# Reshaping a helical minibinder against MraZ

The target, the transcriptional regulator MraZ from Mycoplasmatota: MYGQHTRSVDDKNRVALPAVYKENLGSSFFITLGFDNNFELRSVENFRLYTQKLQSKSQFNSKVRHLTRIIMSNAVEVNLDKQGRISLPKFVIDKLSIQKEVVFVGTGSIIELWSKEAFVAFENNFQDGDLAALAEEISNMKDNE

The starting binder, 94 residues long: SDEEAAERQRRFMRLLRRFARLFLRYQRIAEKNRNGEITDDDKREARRLARQLLELAEILRSFDGMPERFMLFVKNARFSVTRQFTEIFPDENQ

Folding the sequences together gives this model.
Amino acid sequence: MYGQHTRSVDDKNRVALPAVYKENLGSSFFITLGFDNNFELRSVENFRLYTQKLQSKSQFNSKVRHLTRIIMSNAVEVNLDKQGRISLPKFVIDKLSIQKEVVFVGTGSIIELWSKEAFVAFENNFQDGDLAALAEEISNMKDNE
Amino acid sequence: SDEEAAERQRRFMRLLRRFARLFLRYQRIAEKNRNGEITDDDKREARRLARQLLELAEILRSFDGMPERFMLFVKNARFSVTRQFTEIFPDENQ
């Protein structure tokens, strides 16, 4: 599940899921709170593993317990309709201030959901040349640097 | 403990260096793509690299207490990889 895909939100707050993601997510999956002013799409199995990991860590760390509570309370299961669309929950639209478009970002194990505006703003904060220069610096570092 | 924190930092740095080296290899393929010089072998390697980079990014982002500039690098490099993946494989953008 890789790449970036812009989709329009219709007048009933529905958005077509990119076809490349349908097999991996299934017809029913979770929308969960993300960490970068976004949401995440997780298959049912991925969500189960994610919550198991969070719950196992939460018994040892109060910050993780608090984060787990926030993630679980903002998680919602959604279904694809016959046209391969999901109805975006109102709280997702409100929290992301979604206007006309969203961007799906495939990160391998999950898909991120961004408003178009937040995505463009995030992308404008870095340059590929600057990343390559830092990567070169990092590739020459030692374990304790 | 201090020893555990030092070992965690060393593991982070080893993974981060691997991520950075793979990222540079991926950037060379992305440049070939922009120049119209990409081959089928390059595309197969780009797909392998994208998988490895995004798996490493997930692991690296799970570390706590690491320098912000490295965490930001991993986050931003991950976005660069996903954008470039769509450019290399436009048929999968449906």

The site on MraZ combined its N-terminal residues, a patch around Thr107 and Glu112, and a largely helical stretch from Phe119 to Asp143. The binder met it with three helices and a tail. Every structure and binding outcome here was predicted by computer, not measured.

Each round mutated the parent, the best design so far, which stayed in place unless beaten. Mutated residues belong to the binder, and their contact partners to the target.

## The helical face and its flanks

Round 1 changed arginine 48 to lysine in helix 2, where it had no lasting target contact. Upon this mutation, the complex was predicted to form about as readily. Lysine made no steady contact either, which probably explains the tie.

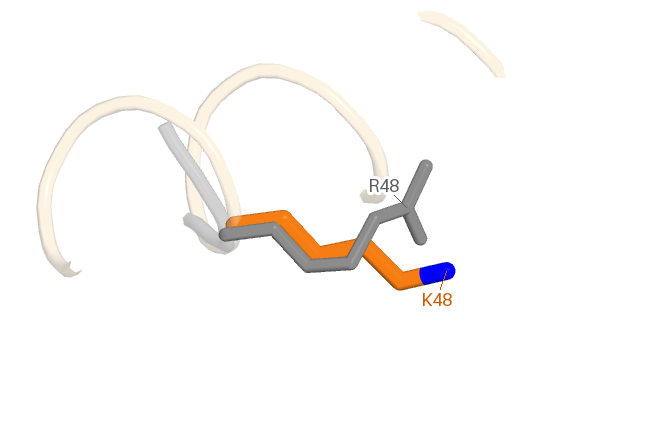
Arginine 48 to lysine, with no target residue near enough to draw; close-ups show old side chains gray, new ones orange and target residues blue. These views use one predicted model apiece and draw its polar contacts as dashes; the text follows the consensus of the predictions, so the two can differ.

Round 2 evaluated leucine 24 to tyrosine, glutamine 84 to glutamate and asparagine 93 to tryptophan. The leucine, in helix 1, had rested on Ala132, Ala135 and Glu136; the others had hydrogen-bonded to Asp128 and His5, respectively. The result was a looser predicted binder. Tyrosine only grazed Ala132 and both hydrogen bonds vanished, so any of the three could have contributed.

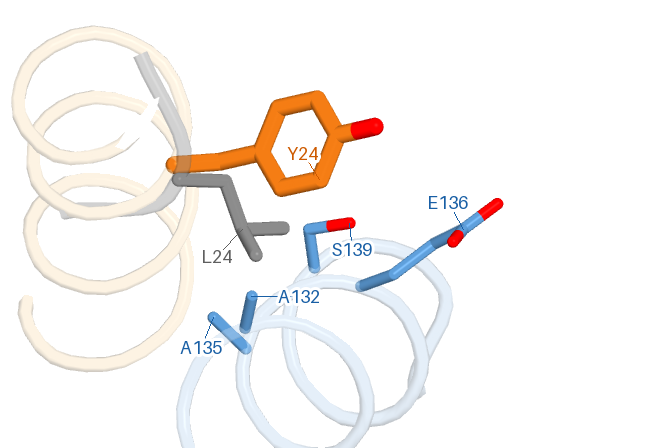
Leucine 24 to tyrosine, beside target Ala132, Ala135 and Glu136.

Round 3 paired leucine 54 to tyrosine with arginine 83 to aspartate. The leucine had touched Tyr2 and Thr107, while the arginine, in helix 3, had touched Gln4 and formed a salt bridge with Asp128. The pair was computed to be highly unfavorable. No reliable complex emerged; crowding or repulsion between the aspartates might have been responsible.

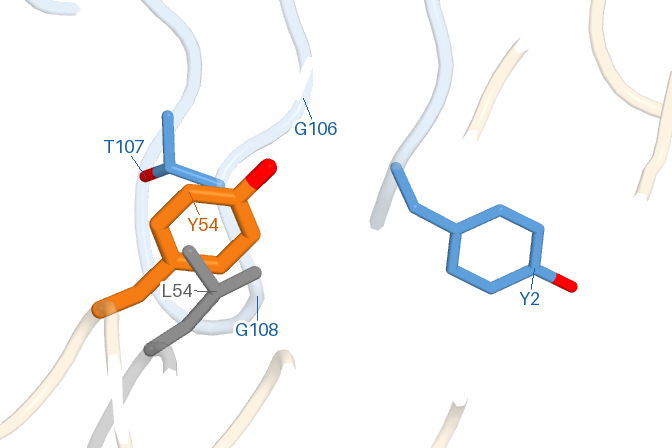
Leucine 54 to tyrosine, beside target Tyr2 and Thr107.

Round 4 combined alanine 20 to serine, leucine 24 to glutamine and arginine 78 to leucine. Alanine had sat against Ala135 and Ile138, leucine against Ala132, Ala135 and Glu136, and arginine had paired with Glu112. The predicted effect on binding was negative. Serine kept its contacts, glutamine held Ala135 and bonded to Ser139, and leucine reached Thr107. These probably could not offset the lost packing and salt bridge.

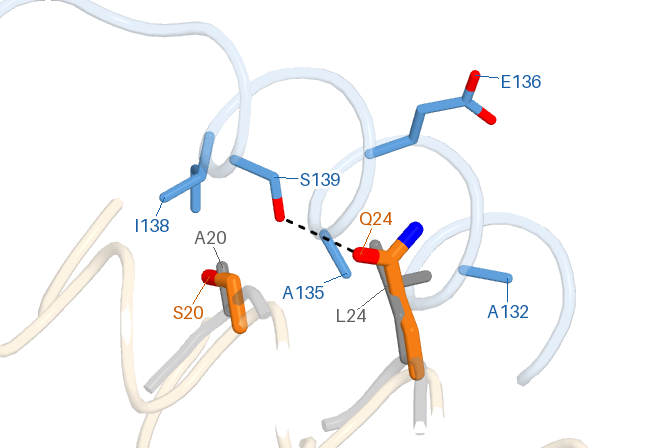
Leucine 24 to glutamine and alanine 20 to serine, near target Ala135, Ile138 and Ser139.

Round 5 introduced leucine 16 to isoleucine, arginine 17 to methionine and arginine 78 to phenylalanine. The first two had both touched Ile138, with binder Arg17 also bonding to the Met141 and Lys142 backbone and to Asp143; binder Arg78 had paired with Glu112. The modelled complex formed far less readily. Isoleucine and methionine touched only Ile138, and phenylalanine Thr107, suggesting that greasy side chains could not replace the arginines' polar bonds.

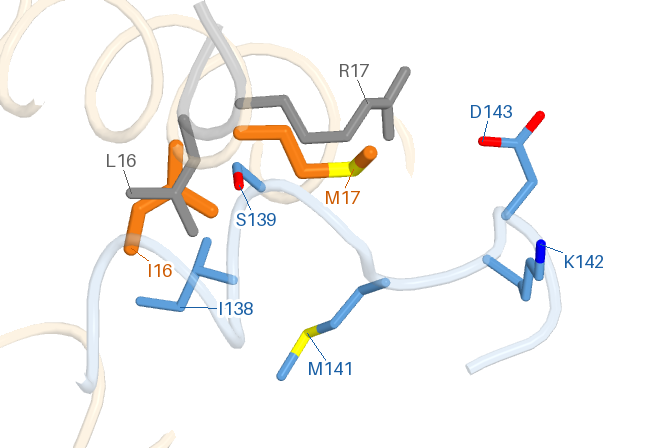
Arginine 17 to methionine and leucine 16 to isoleucine, near target Ile138, Met141 and Asp143.

Round 6 tested phenylalanine 23 to threonine, removing a ring that had covered Leu131 and Ala135. This gave a weaker predicted binder. Threonine reached only Leu131, and was probably too short to span this nonpolar surface.

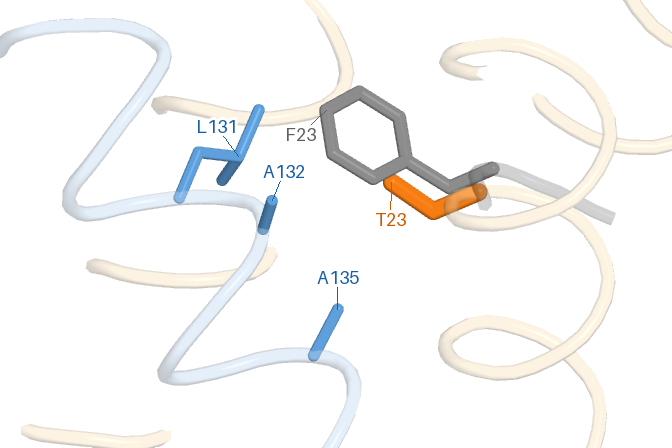
Phenylalanine 23 to threonine, beside target Leu131 and Ala135.

Round 7 joined alanine 77 to aspartate with arginine 83 to tyrosine. Alanine had brushed Leu131, and arginine had contacted Gln4 and Asp128. The prediction was strongly unfavorable. Aspartate still only brushed Leu131, and tyrosine kept Gln4 without the salt bridge. Trading positive charge for negative near an acidic surface was a plausible cause.

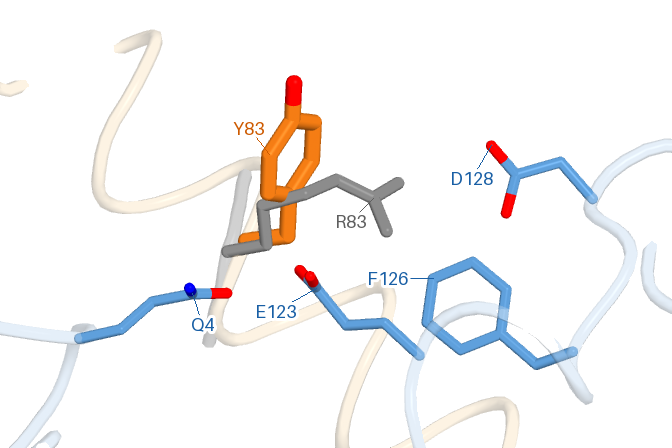
Arginine 83 to tyrosine, near target Gln4, Glu123 and Asp128.

Round 8 made three helix 3 mutations: lysine 75 to methionine, arginine 83 to threonine and threonine 86 to tyrosine. Lysine had touched Phe122 and paired with Asp36, arginine with Asp128, and threonine had bonded to the Gln4 backbone. The computed effect on binding was sharply negative. No dependable binding geometry was found, perhaps because several polar anchors went together.

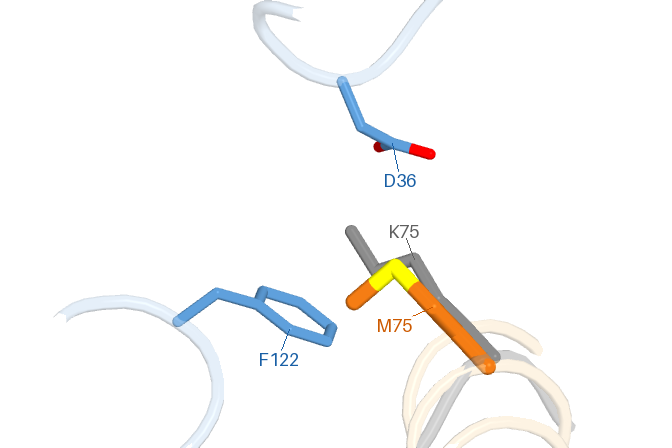
Lysine 75 to methionine, laid onto the parent's pose beside target Asp36 and Phe122.

## The N-terminal residues and the aromatic patch

Round 9 changed alanine 50 to threonine, at a helix 2 position without a steady partner. The complex was predicted to form more readily, and this became the parent. Threonine settled against Tyr2, its extra bulk apparently bridging a gap to the ring.

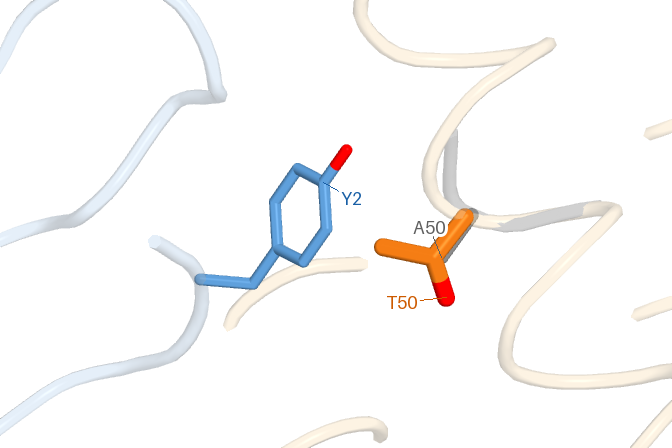
Alanine 50 to threonine, beside target Tyr2.

Round 10 evaluated asparagine 76 to lysine, arginine 78 to lysine and asparagine 93 to phenylalanine. These had, respectively, touched Phe126 and Leu131, paired with Glu112, and bonded to His5. The variant was modelled as a looser binder. Both lysines kept those partners, but phenylalanine lay against Gly3 and His5 without a hydrogen bond, and binder Ser80 lost its bond to Asp128. Those losses may have mattered.

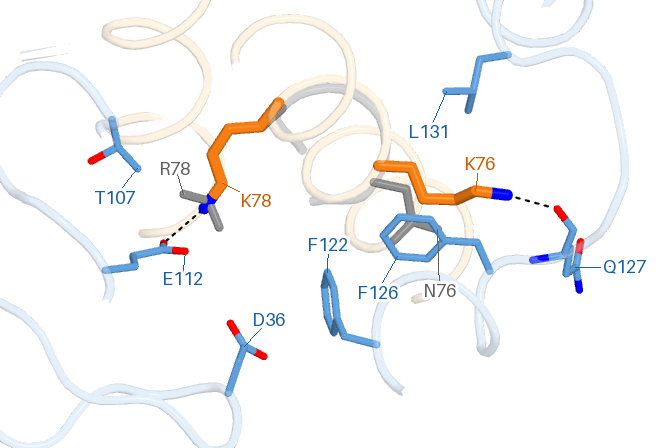
Asparagine 76 to lysine and arginine 78 to lysine, near target Glu112, Phe126 and Leu131.

Round 11 paired threonine 82 to alanine with asparagine 93 to methionine. Threonine had touched Gly3 and Val105 and bonded to Gln4; asparagine had bonded to His5. The pair was predicted to be unfavorable. Alanine retained only Gly3, while methionine touched His5 and made a backbone bond to Arg7. Either lost hydrogen bond could have contributed.

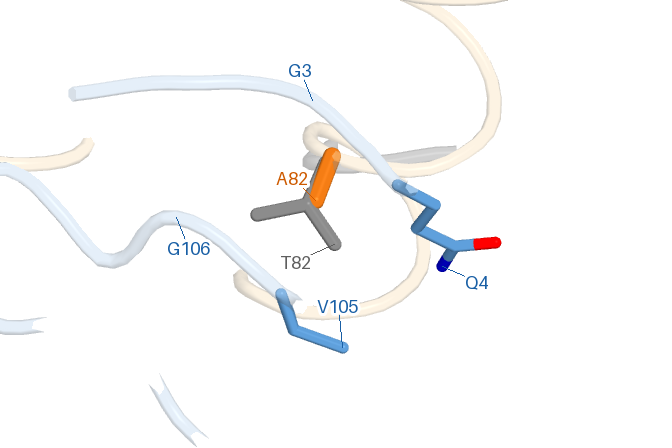
Threonine 82 to alanine, near target Gly3, Gln4 and Val105.

Round 12 combined leucine 72 to glutamine, asparagine 76 to histidine and serine 80 to histidine along helix 3. Leucine had lacked a steady contact, asparagine had touched Phe126 and Leu131, and serine had bonded to Asp128. The predicted effect on binding was positive, and all three were carried forward. Glutamine reached Phe126, binder His76 added packing and a backbone-directed hydrogen bond at Phe122, and binder His80 met Leu131. Together they probably covered this hydrophobic patch more fully.

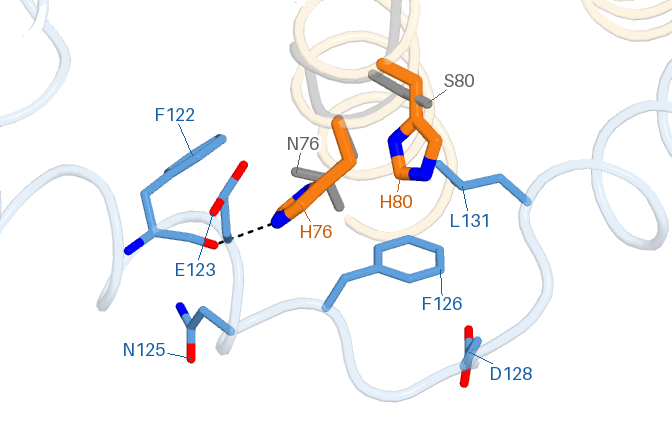
Asparagine 76 to histidine and serine 80 to histidine, near target Phe122, Phe126 and Leu131.

## The acidic residues and neighboring surfaces

Round 13 introduced arginine 61 to lysine, phenylalanine 85 to glutamine and threonine 86 to leucine. Arginine had bridged Asp36 and Glu112, phenylalanine had rested on Tyr2, and threonine had bonded to the Gln4 backbone. The modelled complex formed much less readily. Lysine switched to Glu40, glutamine scarcely reached Tyr2, and leucine touched Gln4 without bonding. The three losses likely added up.

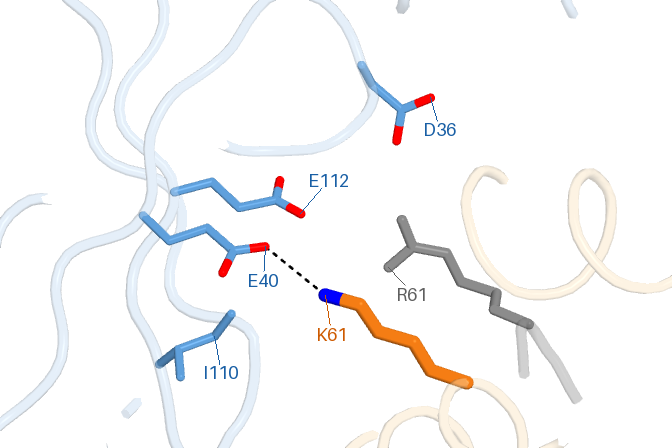
Arginine 61 to lysine, near target Asp36, Glu40 and Glu112.

Round 14 tested alanine 20 to methionine, where the small side chain had faced Ala135 and Ile138. The result was a far looser predicted binder. Methionine kept both partners, but binder Leu24, Phe70 and Phe73 lost contacts, suggesting that its bulk wedged the helices apart.

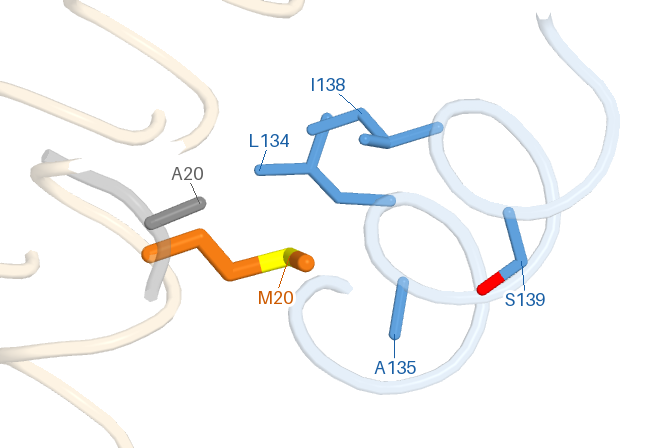
Alanine 20 to methionine, beside target Ala135 and Ile138.

Round 15 brought together leucine 24 to glutamate, leucine 54 to glutamate and phenylalanine 85 to alanine. The first had covered Ala132, Ala135 and Glu136, the second Tyr2 and Thr107, and the third Tyr2. The set was computed to be very unfavorable. The glutamates bonded to Ser139 and Ser109, but Tyr2 was largely abandoned and binder Arg61 lost its salt bridges. The new hydrogen bonds were apparently poor compensation.

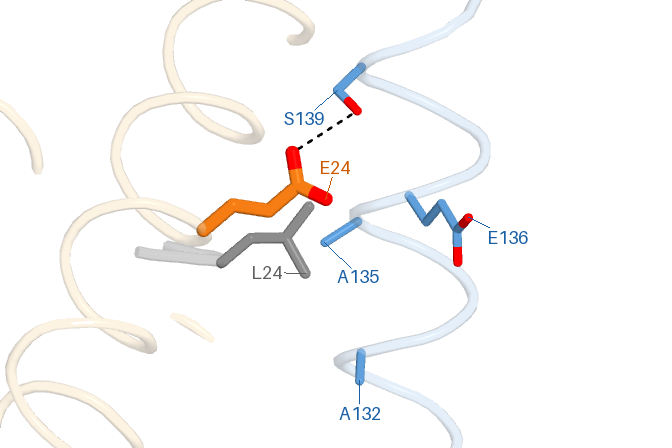
Leucine 24 to glutamate, near target Ala135, Glu136 and Ser139.

Round 16 combined leucine 16 to methionine, glutamine 72 to aspartate and phenylalanine 73 to lysine. Leucine had touched Ile138, glutamine Phe126, and phenylalanine Leu131, Leu134, Ala135 and Ile138. The predicted effect on binding was strongly negative. Methionine kept Ile138, aspartate nearly lost Phe126, and lysine left Leu131 and Ala135 while pairing with Glu137. Charged groups probably suited these oily surfaces poorly.

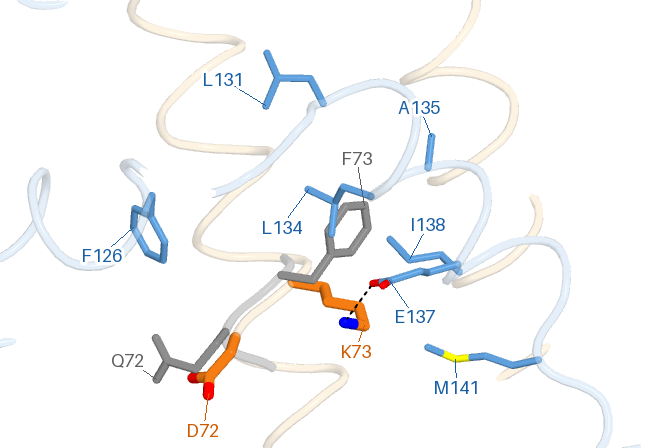
Phenylalanine 73 to lysine and glutamine 72 to aspartate, near target Phe126, Leu131, Glu137 and Ile138.

Round 17 changed arginine 78 to histidine, at the residue paired with Glu112. The complex was predicted to form far less readily. Histidine, shorter and mostly uncharged, touched only Thr107, so the lost salt bridge likely contributed.

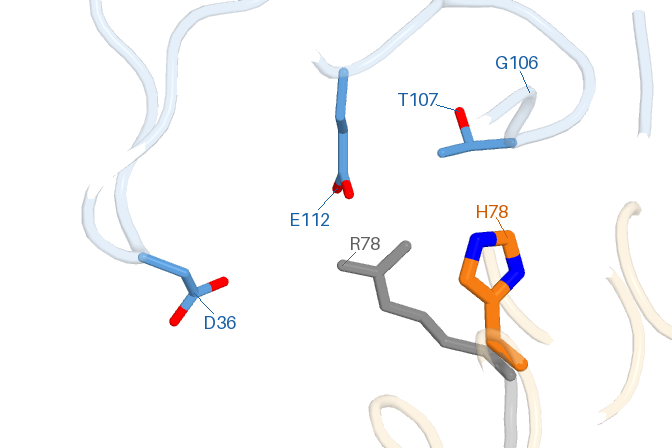
Arginine 78 to histidine, near target Thr107 and Glu112.

## The central contact and the interface edges

Round 18 evaluated phenylalanine 79 to alanine with threonine 82 to alanine. Phenylalanine had touched Trp114, Phe119 and Phe122, threonine Gly3 and Val105, and both had bonded to Gln4. The result was a tighter predicted binder and the new parent. Binder Ala79 kept Phe122, while binder Ala82 touched Gly3 and bonded backbone to backbone with Gln4. Helix 2 gained contacts with Gly108 and Ser109. The smaller side chains may have allowed closer seating, though alanine 82 had fared differently with another partner mutation in round 11.

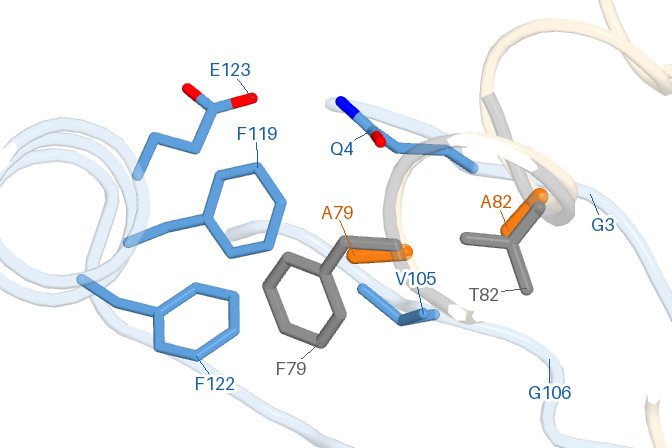
Phenylalanine 79 to alanine and threonine 82 to alanine, near target Gly3, Gln4, Phe119 and Phe122.

Round 19 made methionine 13 to serine, glutamate 92 to leucine and glutamine 94 to glutamate. Methionine had touched Met141; the two tail residues had skimmed Val20, and Arg7 and Ala19, respectively. No clear effect on binding was predicted, so the parent stayed. Serine bonded to the Asp143 backbone, leucine met Val20 and glutamate grazed Ala19, peripheral exchanges that may have balanced out.

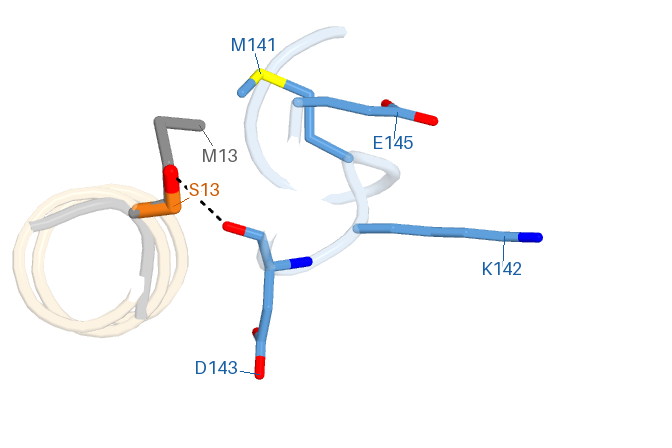
Methionine 13 to serine, near target Met141 and Asp143.

## What the target favors

The best design came from round 18, carried Thr50, Gln72, His76, Ala79, His80 and Ala82, and was predicted to bind far better than the start: SDEEAAERQRRFMRLLRRFARLFLRYQRIAEKNRNGEITDDDKREARRLTRQLLELAEILRSFDGMPERFMQFVKHARAHVARQFTEIFPDENQ

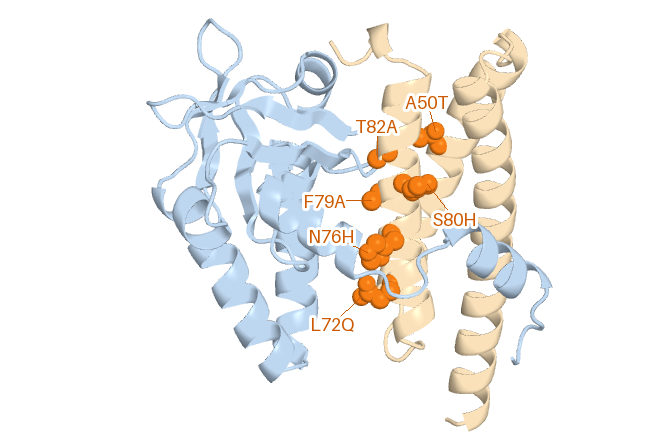
The final complex, with the target pale blue, the binder pale orange and side chains that differ from the start as orange spheres.

The predictions favored hydrophobic binder residues Phe23, Leu24 and Phe73 along the target's Leu131 to Ile138 face, with a small alanine at binder position 20. Target Tyr2 was best covered by binder Thr50, Leu54 and Phe85. Binder Gln72, His76 and His80 suited the aromatic patch as a group, as Ala79 and Ala82 suited the center as a pair.

They also favored positive charge opposite the target's acids: binder Arg17 at Asp143, Arg61, Lys75 and Arg78 around Asp36 and Glu112, and Arg83, which ended up paired with Glu123. Hydrogen bonds from binder Thr86 and Asn93 appeared worth keeping. The clearest single changes to avoid were bulk at binder position 20, a short side chain at 23 and histidine at 78. Combined mutations further argued against placing charges on hydrophobic surfaces or stripping away salt bridges.